Mutating a nanobody against an antibiotic biosynthesis monooxygenase

The target, an antibiotic biosynthesis monooxygenase from Crocinitomicaceae: MSITRIVKMSFKPEHAAAFEAYFLTIKSKVAGQPGCRGVKLLKEKGETGVFFTYSQWDSEVDLNNYRHTETFGQIWPTVKNWFADKAGAWTVEEM

The starting nanobody, numbered sequentially along the chain: QVQLQESGGGLVQAGGSLRLSCAVSGSVSSIYSMGWYRQAPGKQREFVASILRGGGTNYRDSVKGRFTISRDNAKNTVYLQMNSLKPEDTAVYYCNALTEGRSRNADDDEYWGQGTQVTVSS

Modelled complex:
Amino acid sequence: MSITRIVKMSFKPEHAAAFEAYFLTIKSKVAGQPGCRGVKLLKEKGETGVFFTYSQWDSEVDLNNYRHTETFGQIWPTVKNWFADKAGAWTVEEM
Amino acid sequence: QVQLQESGGGLVQAGGSLRLSCAVSGSVSSIYSMGWYRQAPGKQREFVASILRGGGTNYRDSVKGRFTISRDNAKNTVYLQMNSLKPEDTAVYYCNALTEGRSRNADDDEYWGQGTQVTVSS
């Protein structure tokens, strides 16, 4: 059963552009993970500092594996330094 | 709740070996992955190795071929065998566990041990 992972991130104003630029450097690394069907970055209109990532996976096992890799272990601590608030995360299925 | 206790750290000369252990207690059935991170003074915590419930493993590139992660399900214990140790491997090593959760906070599905010091002298 394929799944979708949605992550909401709120960034400090001085770091929002840095995150957007950083995502361009890591997008292909995440999309290249086993079982990943793609990842998109969504930006909230109005320069709020809020972004979402939307990724699709062949299975929850593939997502869970990615979350315990060098790639994730590099990305997540880096972006957490830029947060203004705690990140939200949802694993969902398309109905 | 899941609790993690590391052991096996210590002082070792370059080229030597150590085996770290991480004992797991509590609600272990929800764990889908166990792993190790490390943190040197003044640096960000970095991924070292992980092992999935199904047995698949992941390694940081700089430790591949030197470190081996393994699990003893009967003892609820995860091991990190560290061979050919280098001074740059000096760090506090943390065991962590990822659980299948329904939390809406991105960090609530992870558990961390208190860490064990590994010091590699030249």

All structures and binding effects described here are computed, and none has been measured.

Is binding to the target preserved in the M34V/L98F design? No, it is predicted to fall sharply. In the starting nanobody, Met34 in CDR1 only grazes the target's His68, while Leu98 in CDR3 rests against the target's Arg67 and His68. A rigid phenyl ring may fit that spot poorly, but the mutant has no reliable pose to check. The starting design remains the current lead.

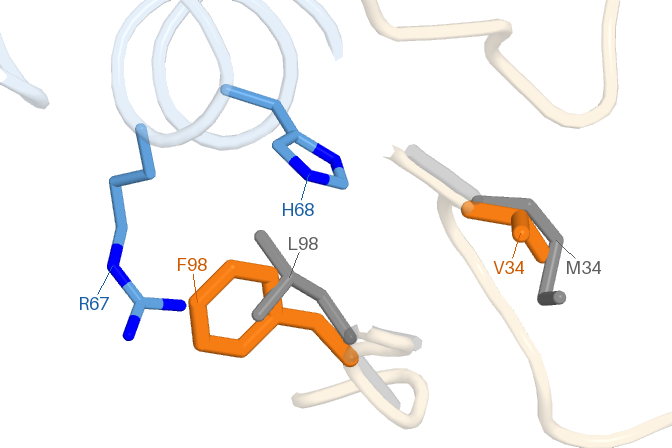
Close-up of M34V/L98F with the target's Arg67 and His68, showing old side chains in gray, new ones in orange and target residues in blue. Only one of the repeated predictions is pictured each time, with dashes for its possible hydrogen bonds; the text follows the consensus of the predictions, so the two can differ.

Is binding lost with G35V/Y59R? Yes, predicted binding declines steeply. Gly35 in CDR1 and Tyr59 in CDR2 make only glancing contact with the target's His68 and Glu70, respectively. Valine adds bulk where there was no side chain and might crowd the histidine, though the new pose is too uncertain to tell.

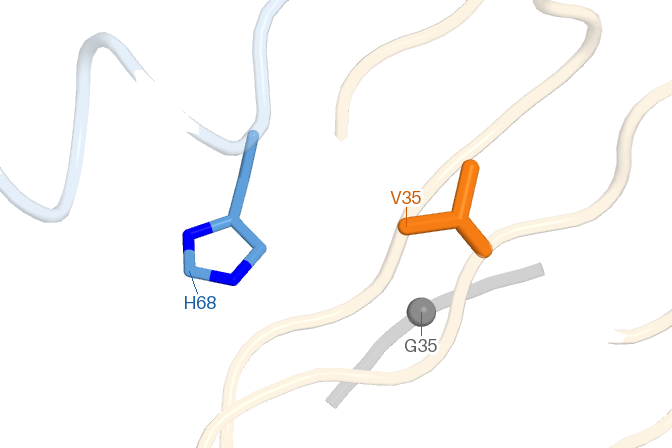
Close-up of G35V with the target's His68.

Would M34T/G101A bind better or worse than the current lead? Far better, by prediction, and it becomes the lead. Thr34 skims the target's His68 as methionine did. In CDR3, Gly101 had no stable contact, but Ala101 lies against the target's Arg67 and hydrogen-bonds through its backbone to Arg5, Asn64 and Thr91. The binder's Thr99 gains a backbone hydrogen bond to the target's Arg67, and its Glu110 a salt bridge to Lys80. These gains apparently outweigh a lost hydrogen bond from binder Asn58 to target Asn65 and the approach of binder Glu100 to the like-charged target Glu60. Alanine may steady the loop, although neither mutation is tested alone.

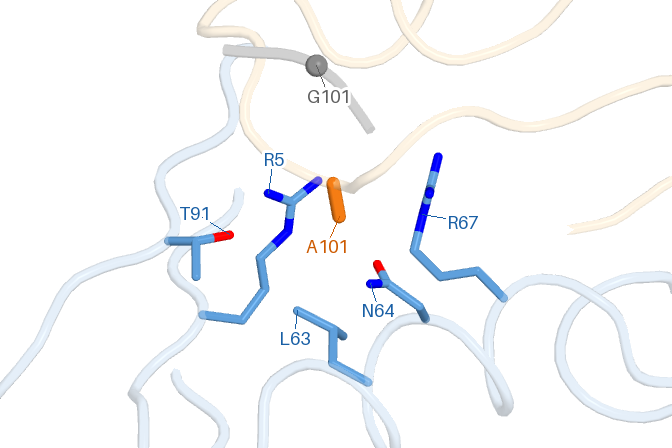
Close-up of G101A with the target's Arg5, Asn64, Arg67 and Thr91.

Does binding survive A106L/D107Y? No, it is predicted to be much weaker, with no dependable pose. In the lead's CDR3, Ala106 touches the target's Trp76 and Ala87 and shares a backbone hydrogen bond with the latter, while Asp107 forms a salt bridge with the target's Lys80. The mutations add bulk and remove that negative charge, and either could be costly.

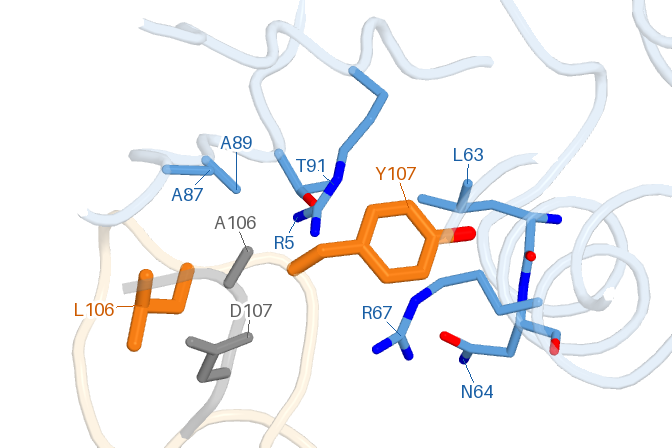
Close-up of A106L/D107Y with target residues including Arg5, Arg67, Ala87 and Ala89.

Is binding lost with T34A/S103E/D109E? Yes, the predicted loss is large. The binder's Thr34 and Ser103 only brush the target's His68 and Ala89, respectively, but its Asp109 pairs with the target's Arg67. Glutamate keeps that charge on a longer arm, which could misplace it. With no credible pose, the cause stays open.

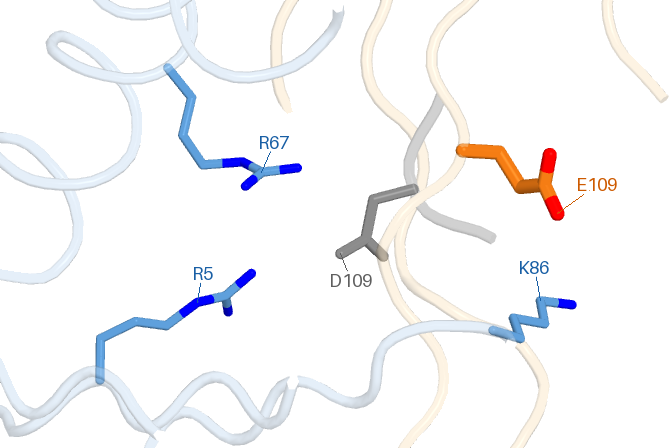
Close-up of D109E with the target's Arg5, Arg67 and Lys86.

Would L98N/N105R/D107R bind better or worse than the lead? Much worse, according to the prediction, and it cannot be placed with confidence. Asparagine makes polar the side chain that covered the target's Arg67 and His68. Arginines replace Asn105, which was just in reach of the target's Lys86 and Ala87, and Asp107, the partner of its Lys80. Repulsion from those lysines is plausible.

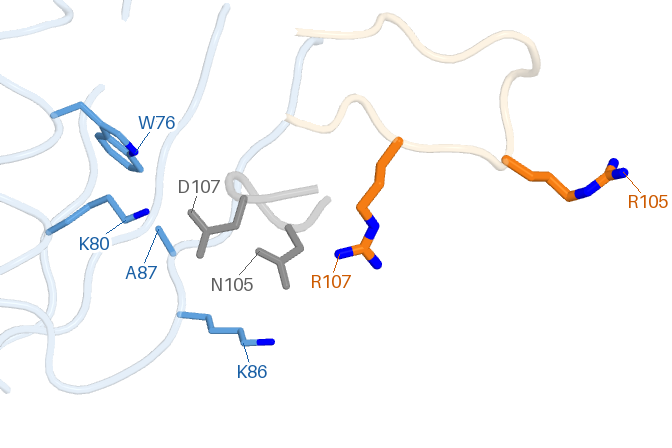
Close-up of N105R/D107R with the target's Trp76, Lys80, Lys86 and Ala87.

Is binding preserved with R104K/D107N? No, it is predicted to drop a long way, leaving the pose unresolved. The binder's Arg104 bonds backbone to backbone with the target's strand residue Ala89, which lysine could in principle also do. Asparagine resembles Asp107 in shape but cannot form a salt bridge with the target's Lys80, so the missing charge is one suspect.

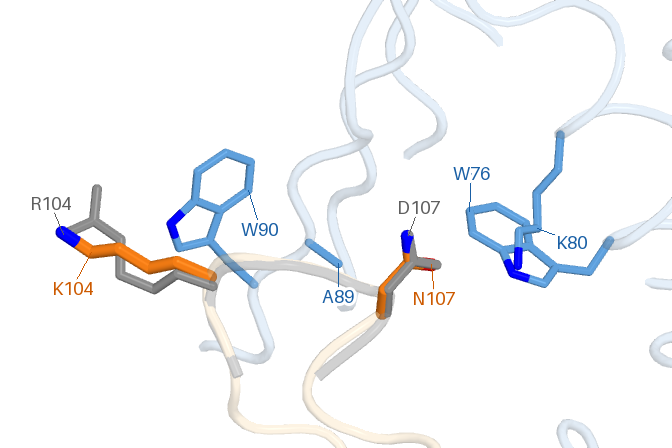
Close-up of R104K/D107N with the target's Trp76, Lys80, Ala89 and Trp90.

Does N96Y/S103A lose binding? Yes, computed binding falls heavily, and no clear pose emerges. Ser103 has little contact to lose, but Asn96, at the base of CDR3, hydrogen-bonds to the target's His68. Tyrosine's hydroxyl sits much farther from the backbone than asparagine's amide and probably cannot take over that bond.

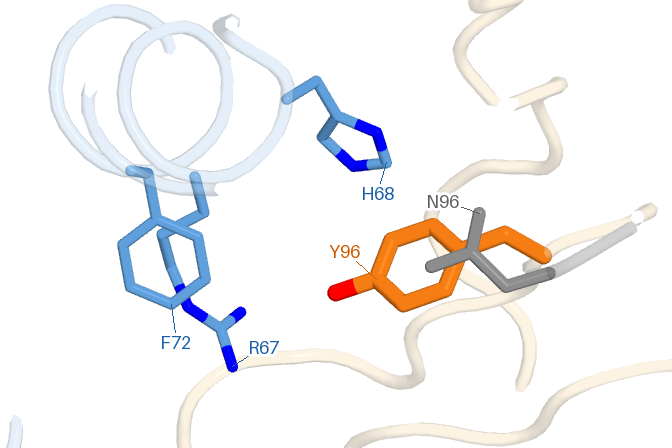
Close-up of N96Y with the target's Arg67, His68 and Phe72.

Would Y32F/R102K/A106P bind better or worse than the lead? Better, in the prediction, and it takes over as the lead. Phe32 in CDR1 keeps tyrosine's contact with the target's Asn64 and adds Asn65. Proline has no amide hydrogen to donate, and position 106 loses its backbone bond to the target's Ala87, but the ring spreads across Trp76, Ala87, Gly88 and Ala89. Position 102 gives up a salt bridge to the target's Glu60, and binder Glu110 loses its bridge to Lys80. Broader packing and a stiffer loop may more than compensate, though no single mutation can be credited.

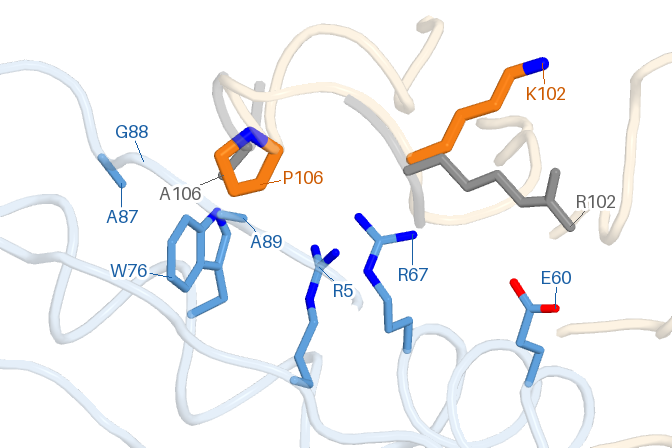
Close-up of R102K/A106P with target residues including Glu60, Trp76, Ala87, Gly88 and Ala89.

Is binding maintained with F32Q/A101P/P106I? No, it is predicted to be greatly reduced. Gln32 hydrogen-bonds to the target's Asn64 but leaves Asn65, and Ile106 no longer reaches the target's Gly88. Pro101 keeps none of alanine's backbone bonds to the target's Arg5, Asn64 and Thr91, perhaps the main cost. The binder's Asn58 and Glu110 regain their links to the target's Asn65 and Lys80, without rescuing the design.

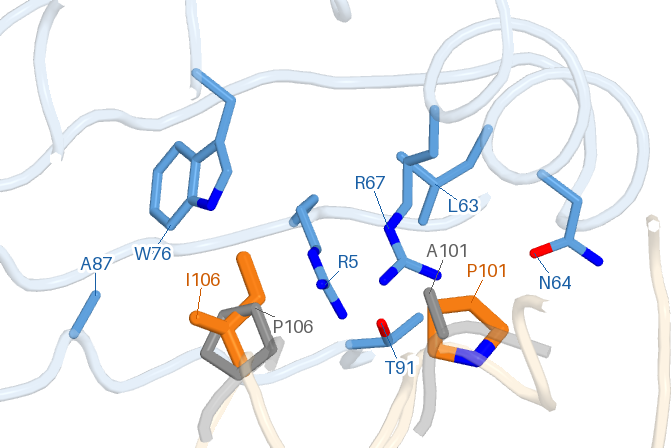
Close-up of A101P/P106I with target residues including Arg5, Asn64, Trp76 and Thr91.

Is binding lost with L52F/A101T? Yes, a large decline is predicted. Phe52 in CDR2 meets the target's Asn65 as leucine did, though the binder's Phe32 loses that contact. Thr101 loses the backbone bonds and only grazes the target's Arg5 and Arg67. Since proline also lost them, this site may have room for little more than a methyl group.

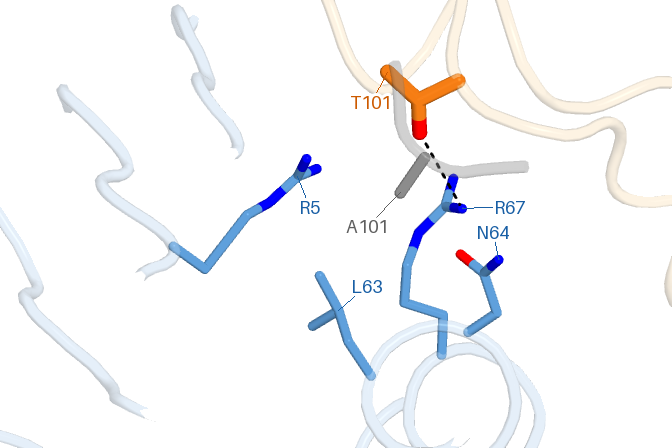
Close-up of A101T with the target's Arg5, Leu63, Asn64 and Arg67.

Would S50R/L52S/N96S bind better or worse than the lead? It is predicted to bind far worse, with no trustworthy pose. In the lead, Ser50 in CDR2 hydrogen-bonds to the backbone of the target's His68, Asn96 bonds to the same residue, and Leu52 leans on the target's Asn65. Arginine may be too long for the first role, and serine too short for the other two.

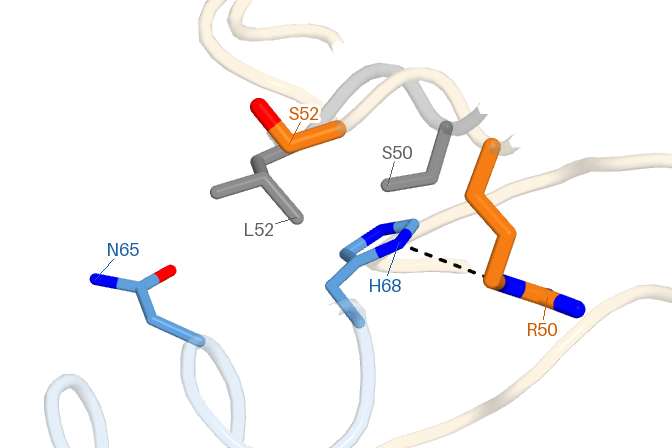
Close-up of S50R/L52S with the target's Asn65 and His68.

Is binding preserved in the S50G/N96L/S103A design? No, it is much reduced in the model. Gly50 and Leu96 lack polar side chains, and both hydrogen bonds to the target's His68 vanish. Ala103 stays marginal, like the serine before it. The binder's Asn58 also slips off the target's Thr69, while its Asp109 gains a salt bridge to Arg67. Leucine is close to asparagine in size, which suggests that His68 needs polar partners as well as a good fit.

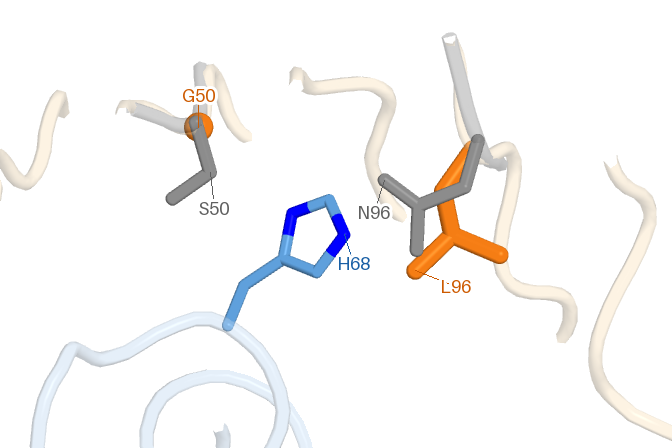
Close-up of S50G/N96L with the target's His68.

Does R104K/P106G cost binding? Yes, the expected cost is heavy, and the pose becomes uncertain. In this lead, Arg104 lies along the target's Trp90 as well as bonding to Ala89, and lysine lacks its flat guanidinium group. Glycine removes the ring that covered the target's Trp76 and neighboring residues, and probably loosens CDR3.

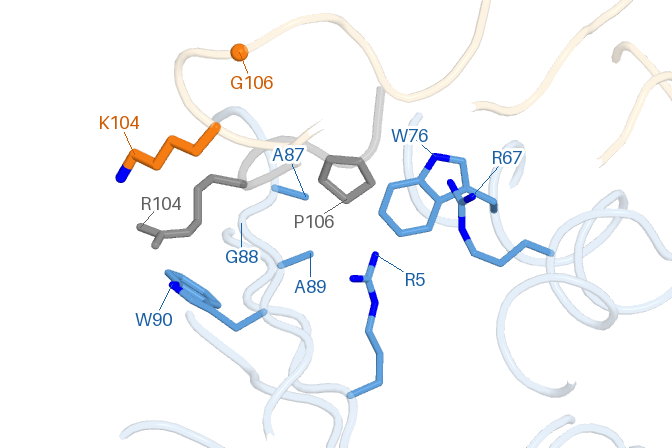
Close-up of R104K/P106G with target residues including Trp76, Ala87, Ala89 and Trp90.

Would T34D/L52F bind better or worse than the lead? Worse, by prediction. Asp34 remains at the fringe of the target's His68, and Phe52 adds His68 to its contact with Asn65. Elsewhere, binder Asn58 leaves the target's Thr69, and Ala101 loses its backbone bonds to the target's Arg5 and Thr91. Position 34 usually faces a nanobody's core, where a charge could unsettle the loops, but the larger ring at 52 could also shift the fit.

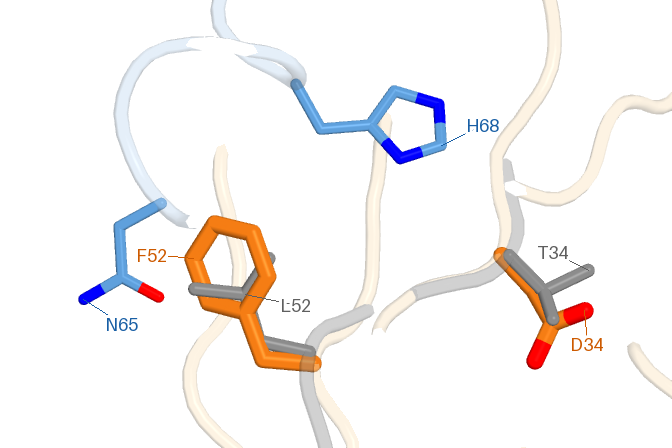
Close-up of T34D/L52F with the target's Asn65 and His68.

Does binding hold up with N96F/D107E? No, it is predicted to weaken greatly. Phe96 makes no lasting target contact, so its predecessor's bond to His68 is gone. Glu107 keeps the salt bridge to the target's Lys80 but drops the hydrogen bond to Trp76 that Asp107 makes in this lead. New contacts from the binder's Leu52, Asp109 and Glu110 to the target's His68, Arg67 and Trp76, respectively, do not make up the difference.

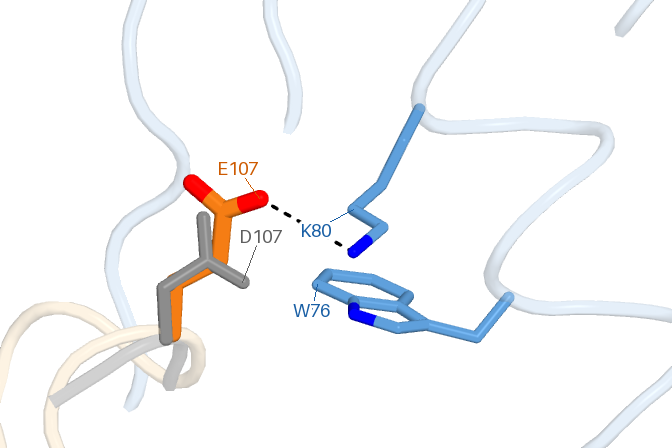
Close-up of D107E with the target's Trp76 and Lys80.

Is binding lost with N96K/E100I/D109E? Yes, predicted binding drops steeply, and the model settles on no firm pose. The binder's Glu100 had rested on the target's Asn64, and its Asp109 was only loosely near Arg67. Lysine replaces the short amide that bonded to the target's His68, and like the other replacements for Asn96, it may be unable to reproduce that bond.

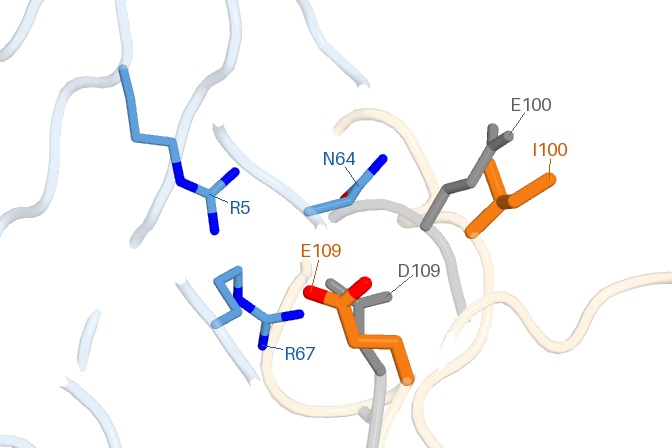
Close-up of E100I/D109E with the target's Arg5, Asn64 and Arg67.

Would L98G/P106T/D107E bind better or worse than the lead? Worse, in the prediction, and in a different pose. Gly98 loses leucine's contacts with the target's Arg67 and His68. Thr106 leaves proline's patch and bonds through its backbone to the target's Arg5 and Arg67. Glu107 trades the target's Lys80 for salt bridges to those same arginines and lies against Val7, Phe72 and Trp76. New salt bridges need not mean a better design when established packing is given up.

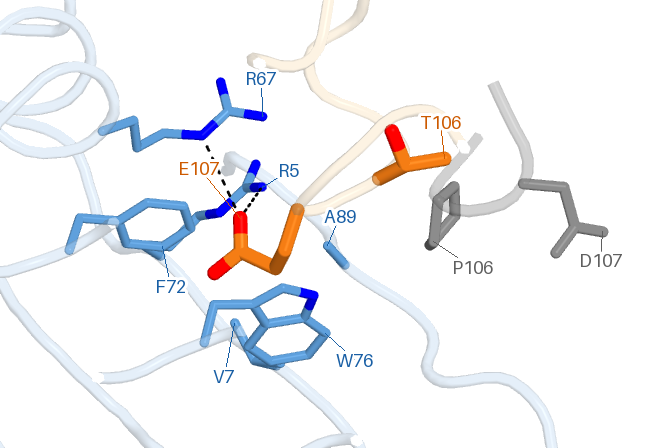
Close-up of P106T/D107E with target residues including Arg5, Val7, Arg67, Phe72 and Trp76.

Is binding preserved with T34S/E100R/P106Y? No, it is predicted to be far weaker, with no convincing pose. Serine trims a residue that hardly meets the target. Arg100 reverses the charge beside the target's Asn64, near a loop segment that faces Arg5 and Arg67. Tyrosine may be too large for proline's place against the target's Trp76, though the effects cannot be separated.

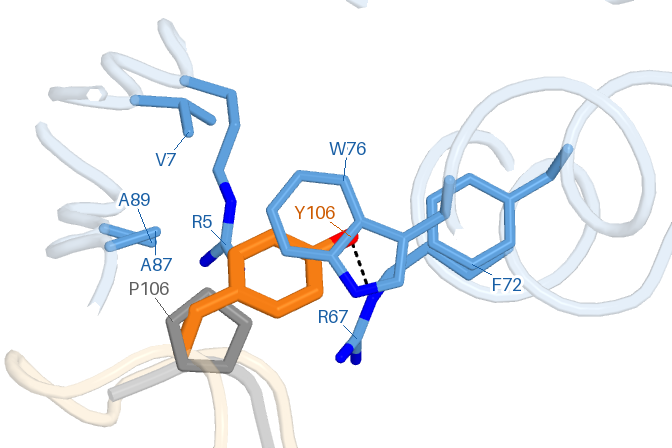
Close-up of P106Y with target residues including Trp76, Ala87 and Ala89.

The best design overall carries Y32F/M34T/G101A/R102K/A106P. It is predicted to bind far better than the starting nanobody, with a confidently modelled interface.

Its sequence: QVQLQESGGGLVQAGGSLRLSCAVSGSVSSIFSTGWYRQAPGKQREFVASILRGGGTNYRDSVKGRFTISRDNAKNTVYLQMNSLKPEDTAVYYCNALTEAKSRNPDDDEYWGQGTQVTVSS

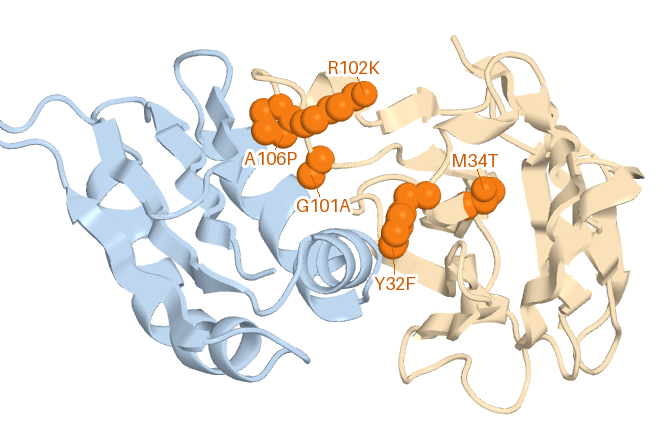
The whole final complex, with the target in pale blue, the binder in pale orange and side chains that differ from the start as orange spheres.

What does this target want from a binder? Around its loop residue His68, the predictions favor small polar side chains at binder positions 33, 50 and 96 (Ser, Ser and Asn), supported by Asn58, with Leu98 and Phe47 supplying nonpolar cover. The binder's Phe32 and Leu52 rest on the helix bearing the target's Asn64 and Asn65. Framework residues contribute too, although they were never varied: Arg60 pairs with the target's Glu70, Tyr37 covers Gly73, and Gln44 hydrogen-bonds to Thr78 and Asn81.

In CDR3, the predictions favor alanine at 101, with its backbone free to bond to the target's Arg5, Asn64 and Thr91. They also favor Arg104 along the target's Ala89 and Trp90, compact Pro106 against Trp76 and residues 87 to 89, and the short acidic Asp107 reaching both Trp76 and Lys80. They disfavor designs that replace Asn96 or Asp107, swap out Leu98, enlarge Ala101, or put a bulky residue or glycine at 106. Because the mutations always came in groups, these preferences are inferences from patterns across the designs.